The target is ectoine synthase from Rhizobium radiobacter.

Target sequence: MILRSLASIEGTERDIQSGTGKWRSMRLALAEDGAGASFSVTTVYAGTVTRMHYRNHVETVYILEGEAVLTNHETNEMHPIRGGDLYILDKHERHSVHAITLLKAISIFSPPLTGAEDHDDSGSYPAS

Starting minibinder sequence: DEEEEDEDGDEEEDKALRAIAKIFMGLYRNKNGTAKFFRKLEKKLRKAQRRFADKKGFDKLFKHLLKLIEKRIKEAQ

Modelled complex:
């Protein structure tokens, strides 16, 4: 049995601050834990835009609090999202999130992240 | 994987996405808006489209949002 809290990982290598100040990711479960998925609590700061493309993982995101605009760059569809909403990038979509307010979310990756992945400034999708 | 899609957006791309998101939220929050209101949003979107014309990656996104606004103008007339 593994038990962790946000408090137990604060300030450790599982507590990642982005280099640009856009977001903070607190990684409660990683591949080394053997649960078959990773689990992070992520804070995205108000007014920021984060672009992401996870080629090797399906990401499930549950919004704990806040408001944002999710843009699917494969379809050019835009979606308002808020606390209580969930989205799944089951086709590895290039996407962006514009945080209207401070956003808190749970991010689940399958297969799990190893903790070596860099979330700094690097969520961008390829330019054509 | 060294080829992860970690392409950083520049400051101008971030500004374009913020402008697009604001206009989209104007549409979403004002479902019963007037044609005058939506024409004002269309004007803002076209201004943003001209400002960010050198960012070719956004052409489809601007076009999609413009279609949504034009539909709302027709529905509100």
């Amino acid at each position: 049995m593994i038990l962790r809290s946000l408090a137990s990982i604060e300030g450790t290598e599982r507590d990642i601050q982005s280099g640009t100040g856009k977001w903070r990711s607190m990684r409660l479960a990683l591949a080394e834990d053997g649960a078959g998925a990773s689990f992070s609590v992520t804070t995205v700061y108000a007014g920021t835009v984060t672009r992401m493309h996870y080629r090797n993982h399906v990401e499930t995101v549950y919004i704990l609090e806040g408001e944002a605009v999710l843009t699917n760059h494969e379809t050019n569809e835009m979606h308002p999202i808020r606390g209580g909403d969930l989205y799944i990038l089951d086709k590895h979509e290039r996407h962006s999130v514009h945080a209207i307010t401070l956003l808190k979310a749970i991010s689940i990756f399958s297969p799990p992240l190893t903790g070596a992945e860099d979330h700094d400034d690097s969520g961008s999708y390829p330019a054509s | 994987d060294e080829e992860e899609e970690d392409e950083d957006g520049d400051e101008e791309e971030d500004k374009a996405l913020r402008a697009i998101a604001k206009i989209f939220m104007g549409l979403y929050r004002n479902k019963n808006g007037t044609a005058k209101f939506f024409r004002k949003l269309e004007k803002k979107l076209r201004k943003a489209q001209r400002r960010f014309a050198d960012k070719k990656g956004f052409d489809k996104l601007f076009k999609h949002l413009l279609k949504l606004i034009e539909k709302r103008i027709k529905e509100a007339q």

Every structure here comes from a model, and every effect on binding is predicted from those modelled interfaces rather than measured.

We begin with alanine in place of Arg18, in the binder's first helix. The arginine hydrogen-bonds to the backbone of the target's Gly47 and lies against its His98. The substitution is predicted to strengthen binding, and this variant becomes our baseline. Alanine only grazes the target's Val49 and His98, but the binder shifts, and its Asp8 gains a salt bridge with the target's Arg51. Perhaps removing a long side chain lets the helix settle more comfortably.

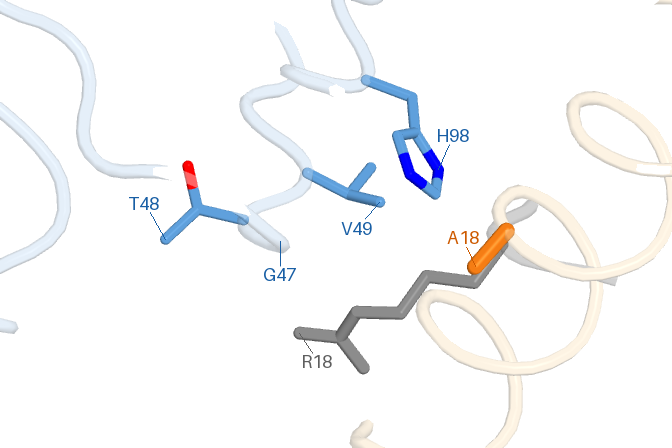
Alanine in place of Arg18, with the old side chain in gray, the new one in orange, and the target's Gly47, Thr48, Val49 and His98 in blue. Dashes in these pictures mark polar contacts in a single prediction; the text follows the consensus of the predictions, so the two can differ.

Now take aspartate in place of Glu3, in the binder's acidic N-terminal tail. The glutamate rests against the target's Arg55 and forms a salt bridge with it. Predicted binding stays about the same, so we keep the baseline. The pose moves, leaving the shorter aspartate brushing the target's Gly19, while the binder's Asp10 replaces Asp8 as a partner for the target's Arg51. The tail's acidic residues may be able to stand in for one another.

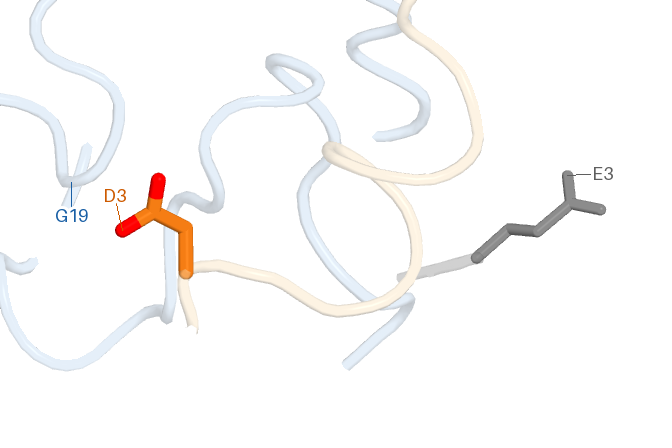
Aspartate in place of Glu3 near the target's Gly19, with the old binder laid onto the new pose.

The next variant combines threonine in place of Glu5, glutamate in place of Asp14 and leucine in place of Lys60. In the tail, Glu5 skims the target's Ser122 and Ser124. Asp14, in the first helix, forms salt bridges with the target's Lys22 and Arg51 and packs against its Val49. Lys60, in the third helix, just reaches the target's Asn76.

The modelled interface deteriorates, and we set the variant aside. Thr5 lightly touches the target around Trp23 and Met52, Leu60 packs against its Asn76, and Glu14 retains only the bridge to Lys22. As the pose shifts, the binder's Asp8 loses the target's Arg51, and its Met25 loses the target's Pro80. These losses could explain the decline, but we cannot blame any one substitution.

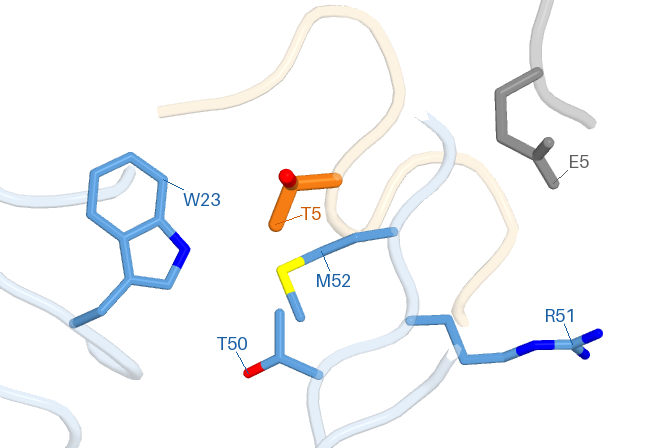
Threonine in place of Glu5 beside the target's Trp23, Thr50, Arg51 and Met52, with the old binder laid onto the new pose.

Further along the first helix, consider tyrosine in place of Arg29, which forms a salt bridge with Glu67 on a target strand. This is predicted to weaken binding greatly, and the baseline stands. The model finds no reliable placement for the binder, so we have no new contacts to read. A likely explanation is that a neutral, rigid ring cannot replace a flexible positive side chain opposite that glutamate.

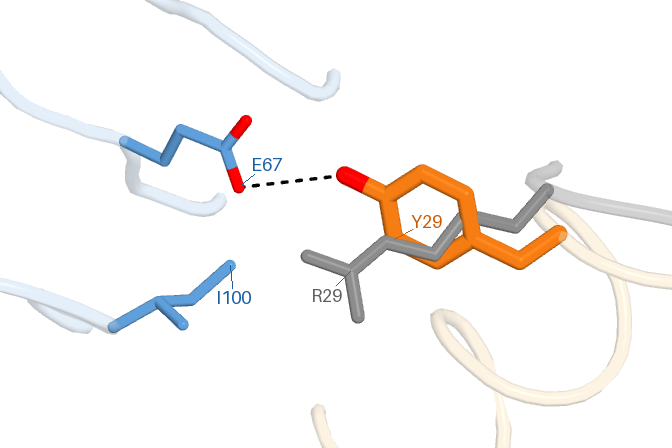
Tyrosine in place of Arg29, with the target's Glu67 and Ile100.

Back in the tail, we try lysine in place of Glu2, which hydrogen-bonds to the target's Asn56. The modelled interface is essentially as good as before, and the baseline stays. Lysine finds no lasting partner, and the bridge from the binder's Asp8 to the target's Arg51 disappears. Apparently neither that bridge nor the hydrogen bond contributes much.

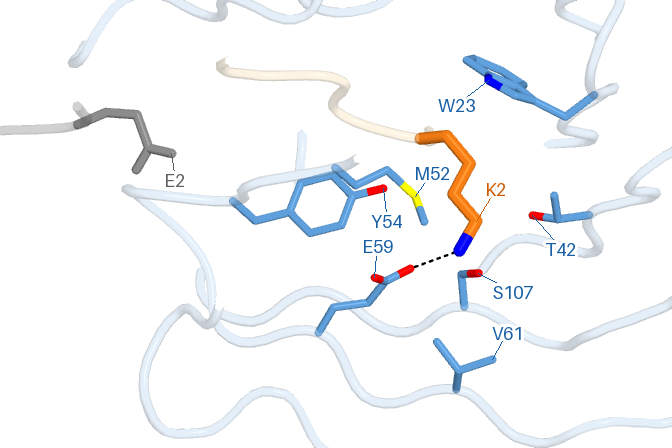
Lysine in place of Glu2, with the old binder laid onto the new pose and target residues including Trp23, Met52, Tyr54 and Glu59.

Here is a variant confined to the first helix: proline in place of Glu13, tyrosine in place of Ala18 and methionine in place of Phe24. Glu13 lies against the target's Arg51 in a salt bridge, and Ala18 grazes the target's Val49 and His98. Phe24 sits on a patch formed by the target's Val69, Met78, His79 and Pro80.

Together they are predicted to weaken binding sharply, and none is kept. No dependable pose emerges. Proline could disturb the helix, tyrosine could crowd the interface, and methionine could cover the patch poorly; this variant alone cannot separate those possibilities.

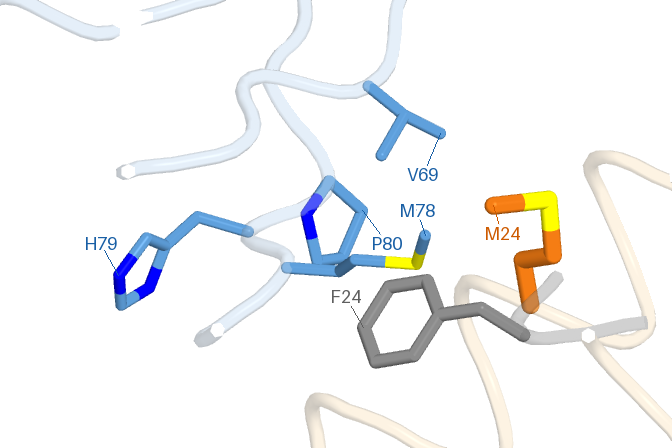
Methionine in place of Phe24, with the target's Val69, Met78, His79 and Pro80.

What about glutamine in place of Glu5, the tail residue that skims the target's Ser122 and Ser124? Predicted binding hardly changes, and we stay with the baseline. Glutamine makes only a glancing contact with the target's Arg55, which suggests that this position does not need its negative charge.

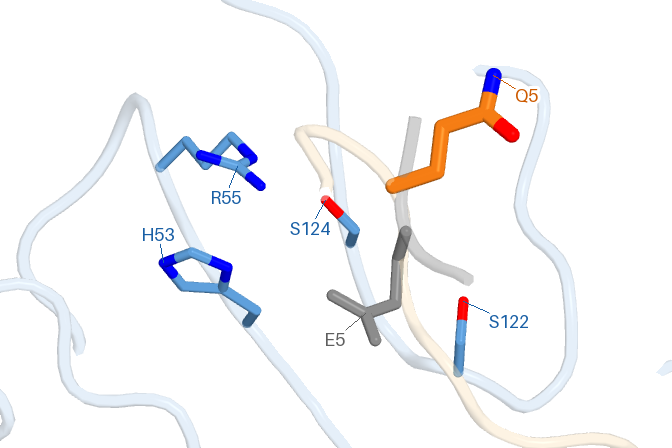
Glutamine in place of Glu5, with the target's His53, Arg55, Ser122 and Ser124.

Now we look at methionine in place of Phe24 by itself, at the target's patch of Val69, Met78, His79 and Pro80. The modelled interface deteriorates severely, so phenylalanine stays. Again the binder cannot be placed with confidence. This substitution is enough to produce a setback like the earlier one, though that does not clear the proline or the tyrosine. Methionine is hydrophobic too, so the patch probably needs the broad, flat shape of the ring.

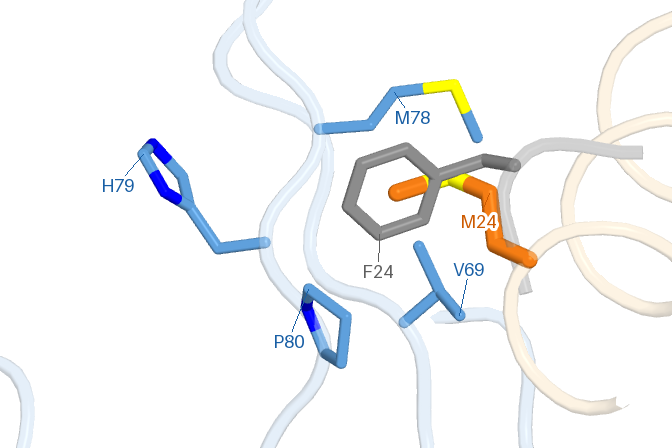
Methionine in place of Phe24 as a single substitution, beside the target's Val69, Met78, His79 and Pro80.

Over on the third helix, we put asparagine in place of His64, which packs against the target's Asn76 and Glu77. Here the modelled interface improves, giving us a new baseline. The asparagine hydrogen-bonds to the backbone of the target's Asn76, and in the shifted pose the binder's Lys60 packs against that same residue. The binder's Asp8 loses the target's Arg51, and its Met25 loses the target's Pro80, so those contacts appear dispensable. A compact amide plausibly suits the exposed backbone of this strand better than a ring does.

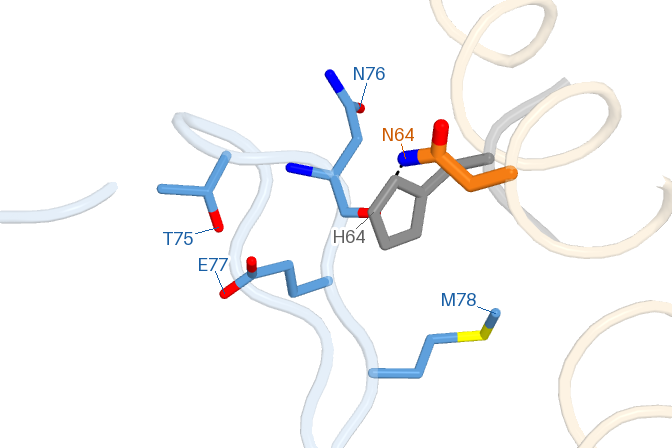
Asparagine in place of His64, with the target's Thr75, Asn76, Glu77 and Met78.

Next come serine in place of Asp10, glycine in place of Ala21 and glycine in place of Lys60. Asp10, in the tail, packs against the target's Arg51 and pairs with its charge. Ala21, in the first helix, rests on the target's Val69 and His98, while Lys60 leans on the target's Asn76.

The combination is predicted to strengthen binding, and all three enter the baseline. The pose shifts, Ser10 hydrogen-bonds through its backbone to the target's Arg51, and both glycines keep only faint contact with their former partners. Smaller residues might ease the fit, but glycine usually destabilizes helices, and the contacts do not explain the gain or show which substitution supplies it.

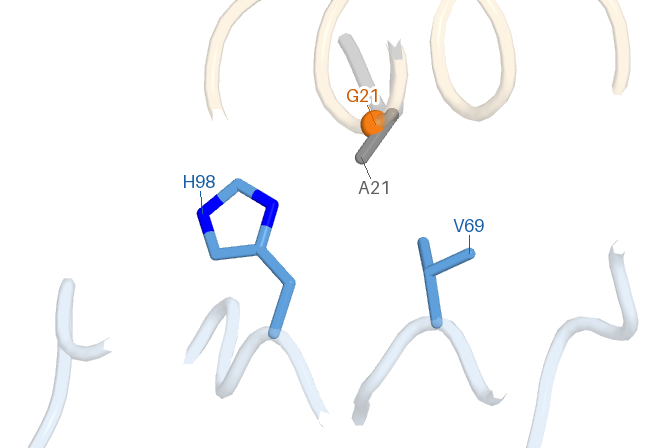
Glycine in place of Ala21, with the target's Val69 and His98.

Consider lysine in place of Glu2, glutamine in place of Glu3 and glutamine in place of Asp14. In this baseline, Glu2 brushes the target's Ser122 and Glu3 has no steady partner. Asp14 still bridges the target's Lys22 and Arg51 and touches its Val49.

Binding is predicted to weaken, so we discard all three. In the altered pose, Lys2 holds on to nothing, Gln3 grazes the target's Ala127 and Ser128, and the binder's Glu4 packs against the target's Tyr54. Gln14 is left with a hydrogen bond to the target's Lys22. Since Lys2 was tolerated earlier, the lost salt bridges at position 14 are a reasonable suspect, although the variant also strips negative charge from the tail.

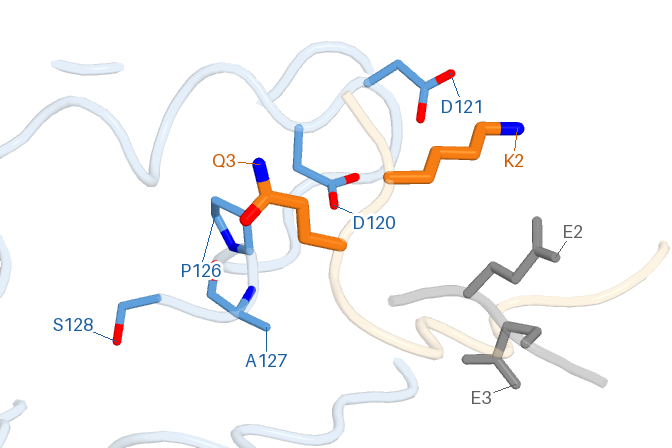
Lysine in place of Glu2 and glutamine in place of Glu3 near the target's Asp120, Asp121, Pro126, Ala127 and Ser128, with the old binder laid onto the new pose.

We turn to phenylalanine in place of Leu17, a first-helix residue nestled against the target's Val49, Arg51 and His73. The predicted weakening is large, and the baseline keeps its leucine. With no trustworthy pose to inspect, we can only infer that the ring is too bulky or too rigid for this space.

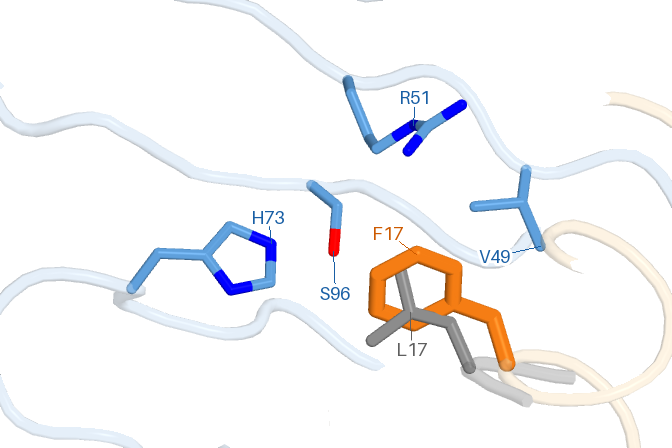
Phenylalanine in place of Leu17, with the target's Val49, Arg51, His73 and Ser96.

Another variant has lysine in place of Leu17 and leucine in place of Tyr28, also in the first helix. Leu17 meets the same target residues as before, and Tyr28 lies on the target's Pro80. The modelled interface deteriorates badly, and neither substitution is retained. The binder's position is again uncertain. Lysine would bring positive charge close to the target's Arg51, and leucine would give up the favorable stacking of an aromatic ring on proline. Either or both could be responsible.

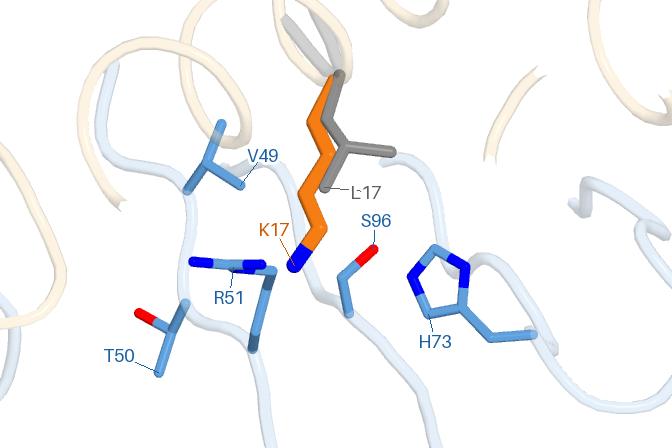
Lysine in place of Leu17 near the target's Val49, Arg51 and His73, with the variant laid onto the earlier design's pose.

At the tip of the tail, we try asparagine in place of Asp1, which has no steady contact with the target. Predicted binding is about level, and the baseline remains. The pose shifts, but asparagine finds no partner either, as we might expect at a loose chain end.

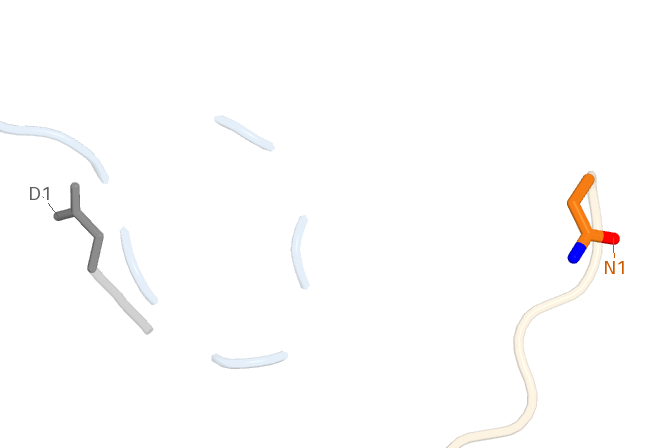
Asparagine in place of Asp1, with the old binder laid onto the new pose and no target residue close enough to draw.

Staying there, take arginine in place of Asp1 and glutamine in place of Glu2. Asp1 is unengaged, and Glu2 just touches the target's Ser122. The modelled interface shows no appreciable change in quality, so neither is adopted. In the shifted pose Arg1 remains free, while Gln2 packs against the target's Asp118 and hydrogen-bonds to its backbone. A new contact from such a mobile segment seems to count for little.

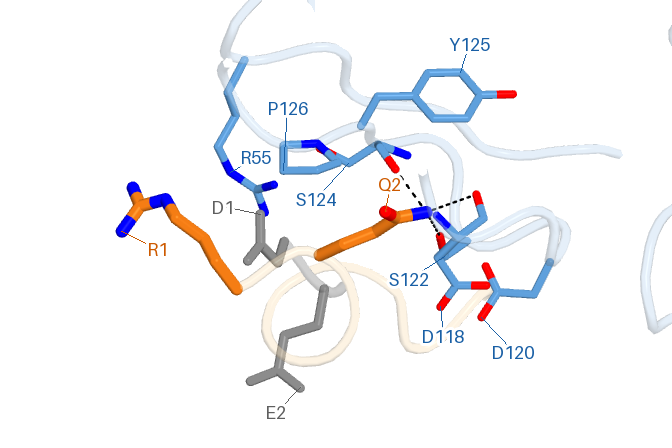
Arginine in place of Asp1 and glutamine in place of Glu2 near the target's Arg55, Asp118, Asp120 and Ser122, with the old binder laid onto the new pose.

Now we pair methionine in place of Ile20 with isoleucine in place of Leu61. From the first helix, Ile20 packs against the target's Met78; from the third, Leu61 packs against the target's Thr71, Asn76 and Met78. This pair is predicted to strengthen binding and joins the baseline. Ile61 keeps the same partners, while Met20 only brushes the target's Met78. With a shift in pose, the binder's Ala18 settles against the target's His98, and its Asp14 gives up the bridge to the target's Arg51. Subtle repacking may account for the gain, but we cannot credit either substitution alone.

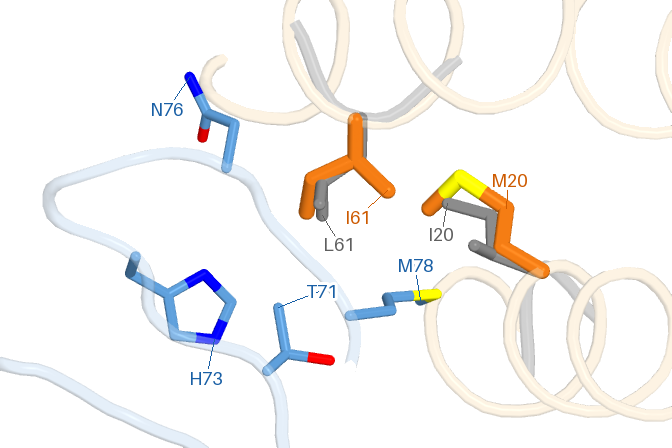
Isoleucine in place of Leu61 and methionine in place of Ile20, with the target's Thr71, His73, Asn76 and Met78.

That variant is the best overall. It carries Ser10, Ala18, Met20, Gly21, Gly60, Ile61 and Asn64, has a confidently modelled interface, and is predicted to bind far more strongly than the starting design.

Final minibinder sequence: DEEEEDEDGSEEEDKALAAMGKIFMGLYRNKNGTAKFFRKLEKKLRKAQRRFADKKGFDGIFKNLLKLIEKRIKEAQ

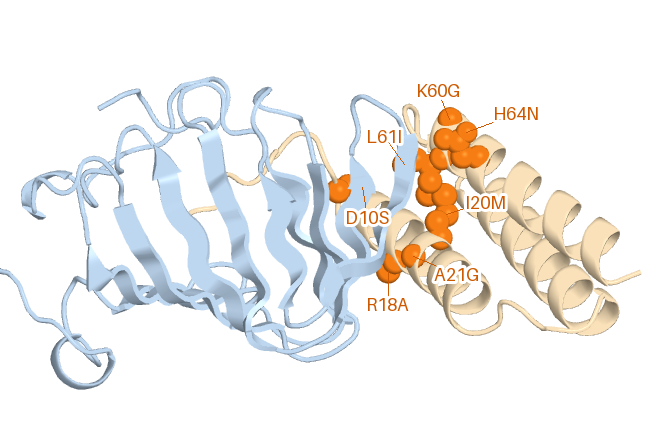
The final complex, with the target in pale blue, the binder in pale orange and the side chains that differ from the start as orange spheres.

So what does this target want? The predictions favor a first helix that lays well-fitted hydrophobic side chains across the target's strands. The clearest cases are the binder's Phe24, on the target's Val69, Met78, His79 and Pro80, and its Leu17, against the target's Val49, Arg51 and His73. The binder's Met25, Tyr28, Ile61 and Leu65 extend that packing, though their individual contributions are untested.

Around this core, the predictions favor complementary charges: the binder's Arg29 opposite the target's Glu67 and, less certainly, its Asp14 and Glu13 opposite the target's Lys22 and Arg51. They prefer alanine to arginine at binder position 18, and an asparagine at 64 that can reach the backbone of the target's Asn76. Small residues at binder positions 10, 21 and 60 are supported only as a group.

The predictions argue against methionine at binder position 24, phenylalanine at 17 and tyrosine at 29, and they suggest caution in replacing Asp14. They offer little reward for tuning the tip of the tail. Although the binder's Glu2 ends up contacting the target's Ser25, Arg27, Tyr54 and Phe109, its partners change from pose to pose, and the steadier support comes from the helices.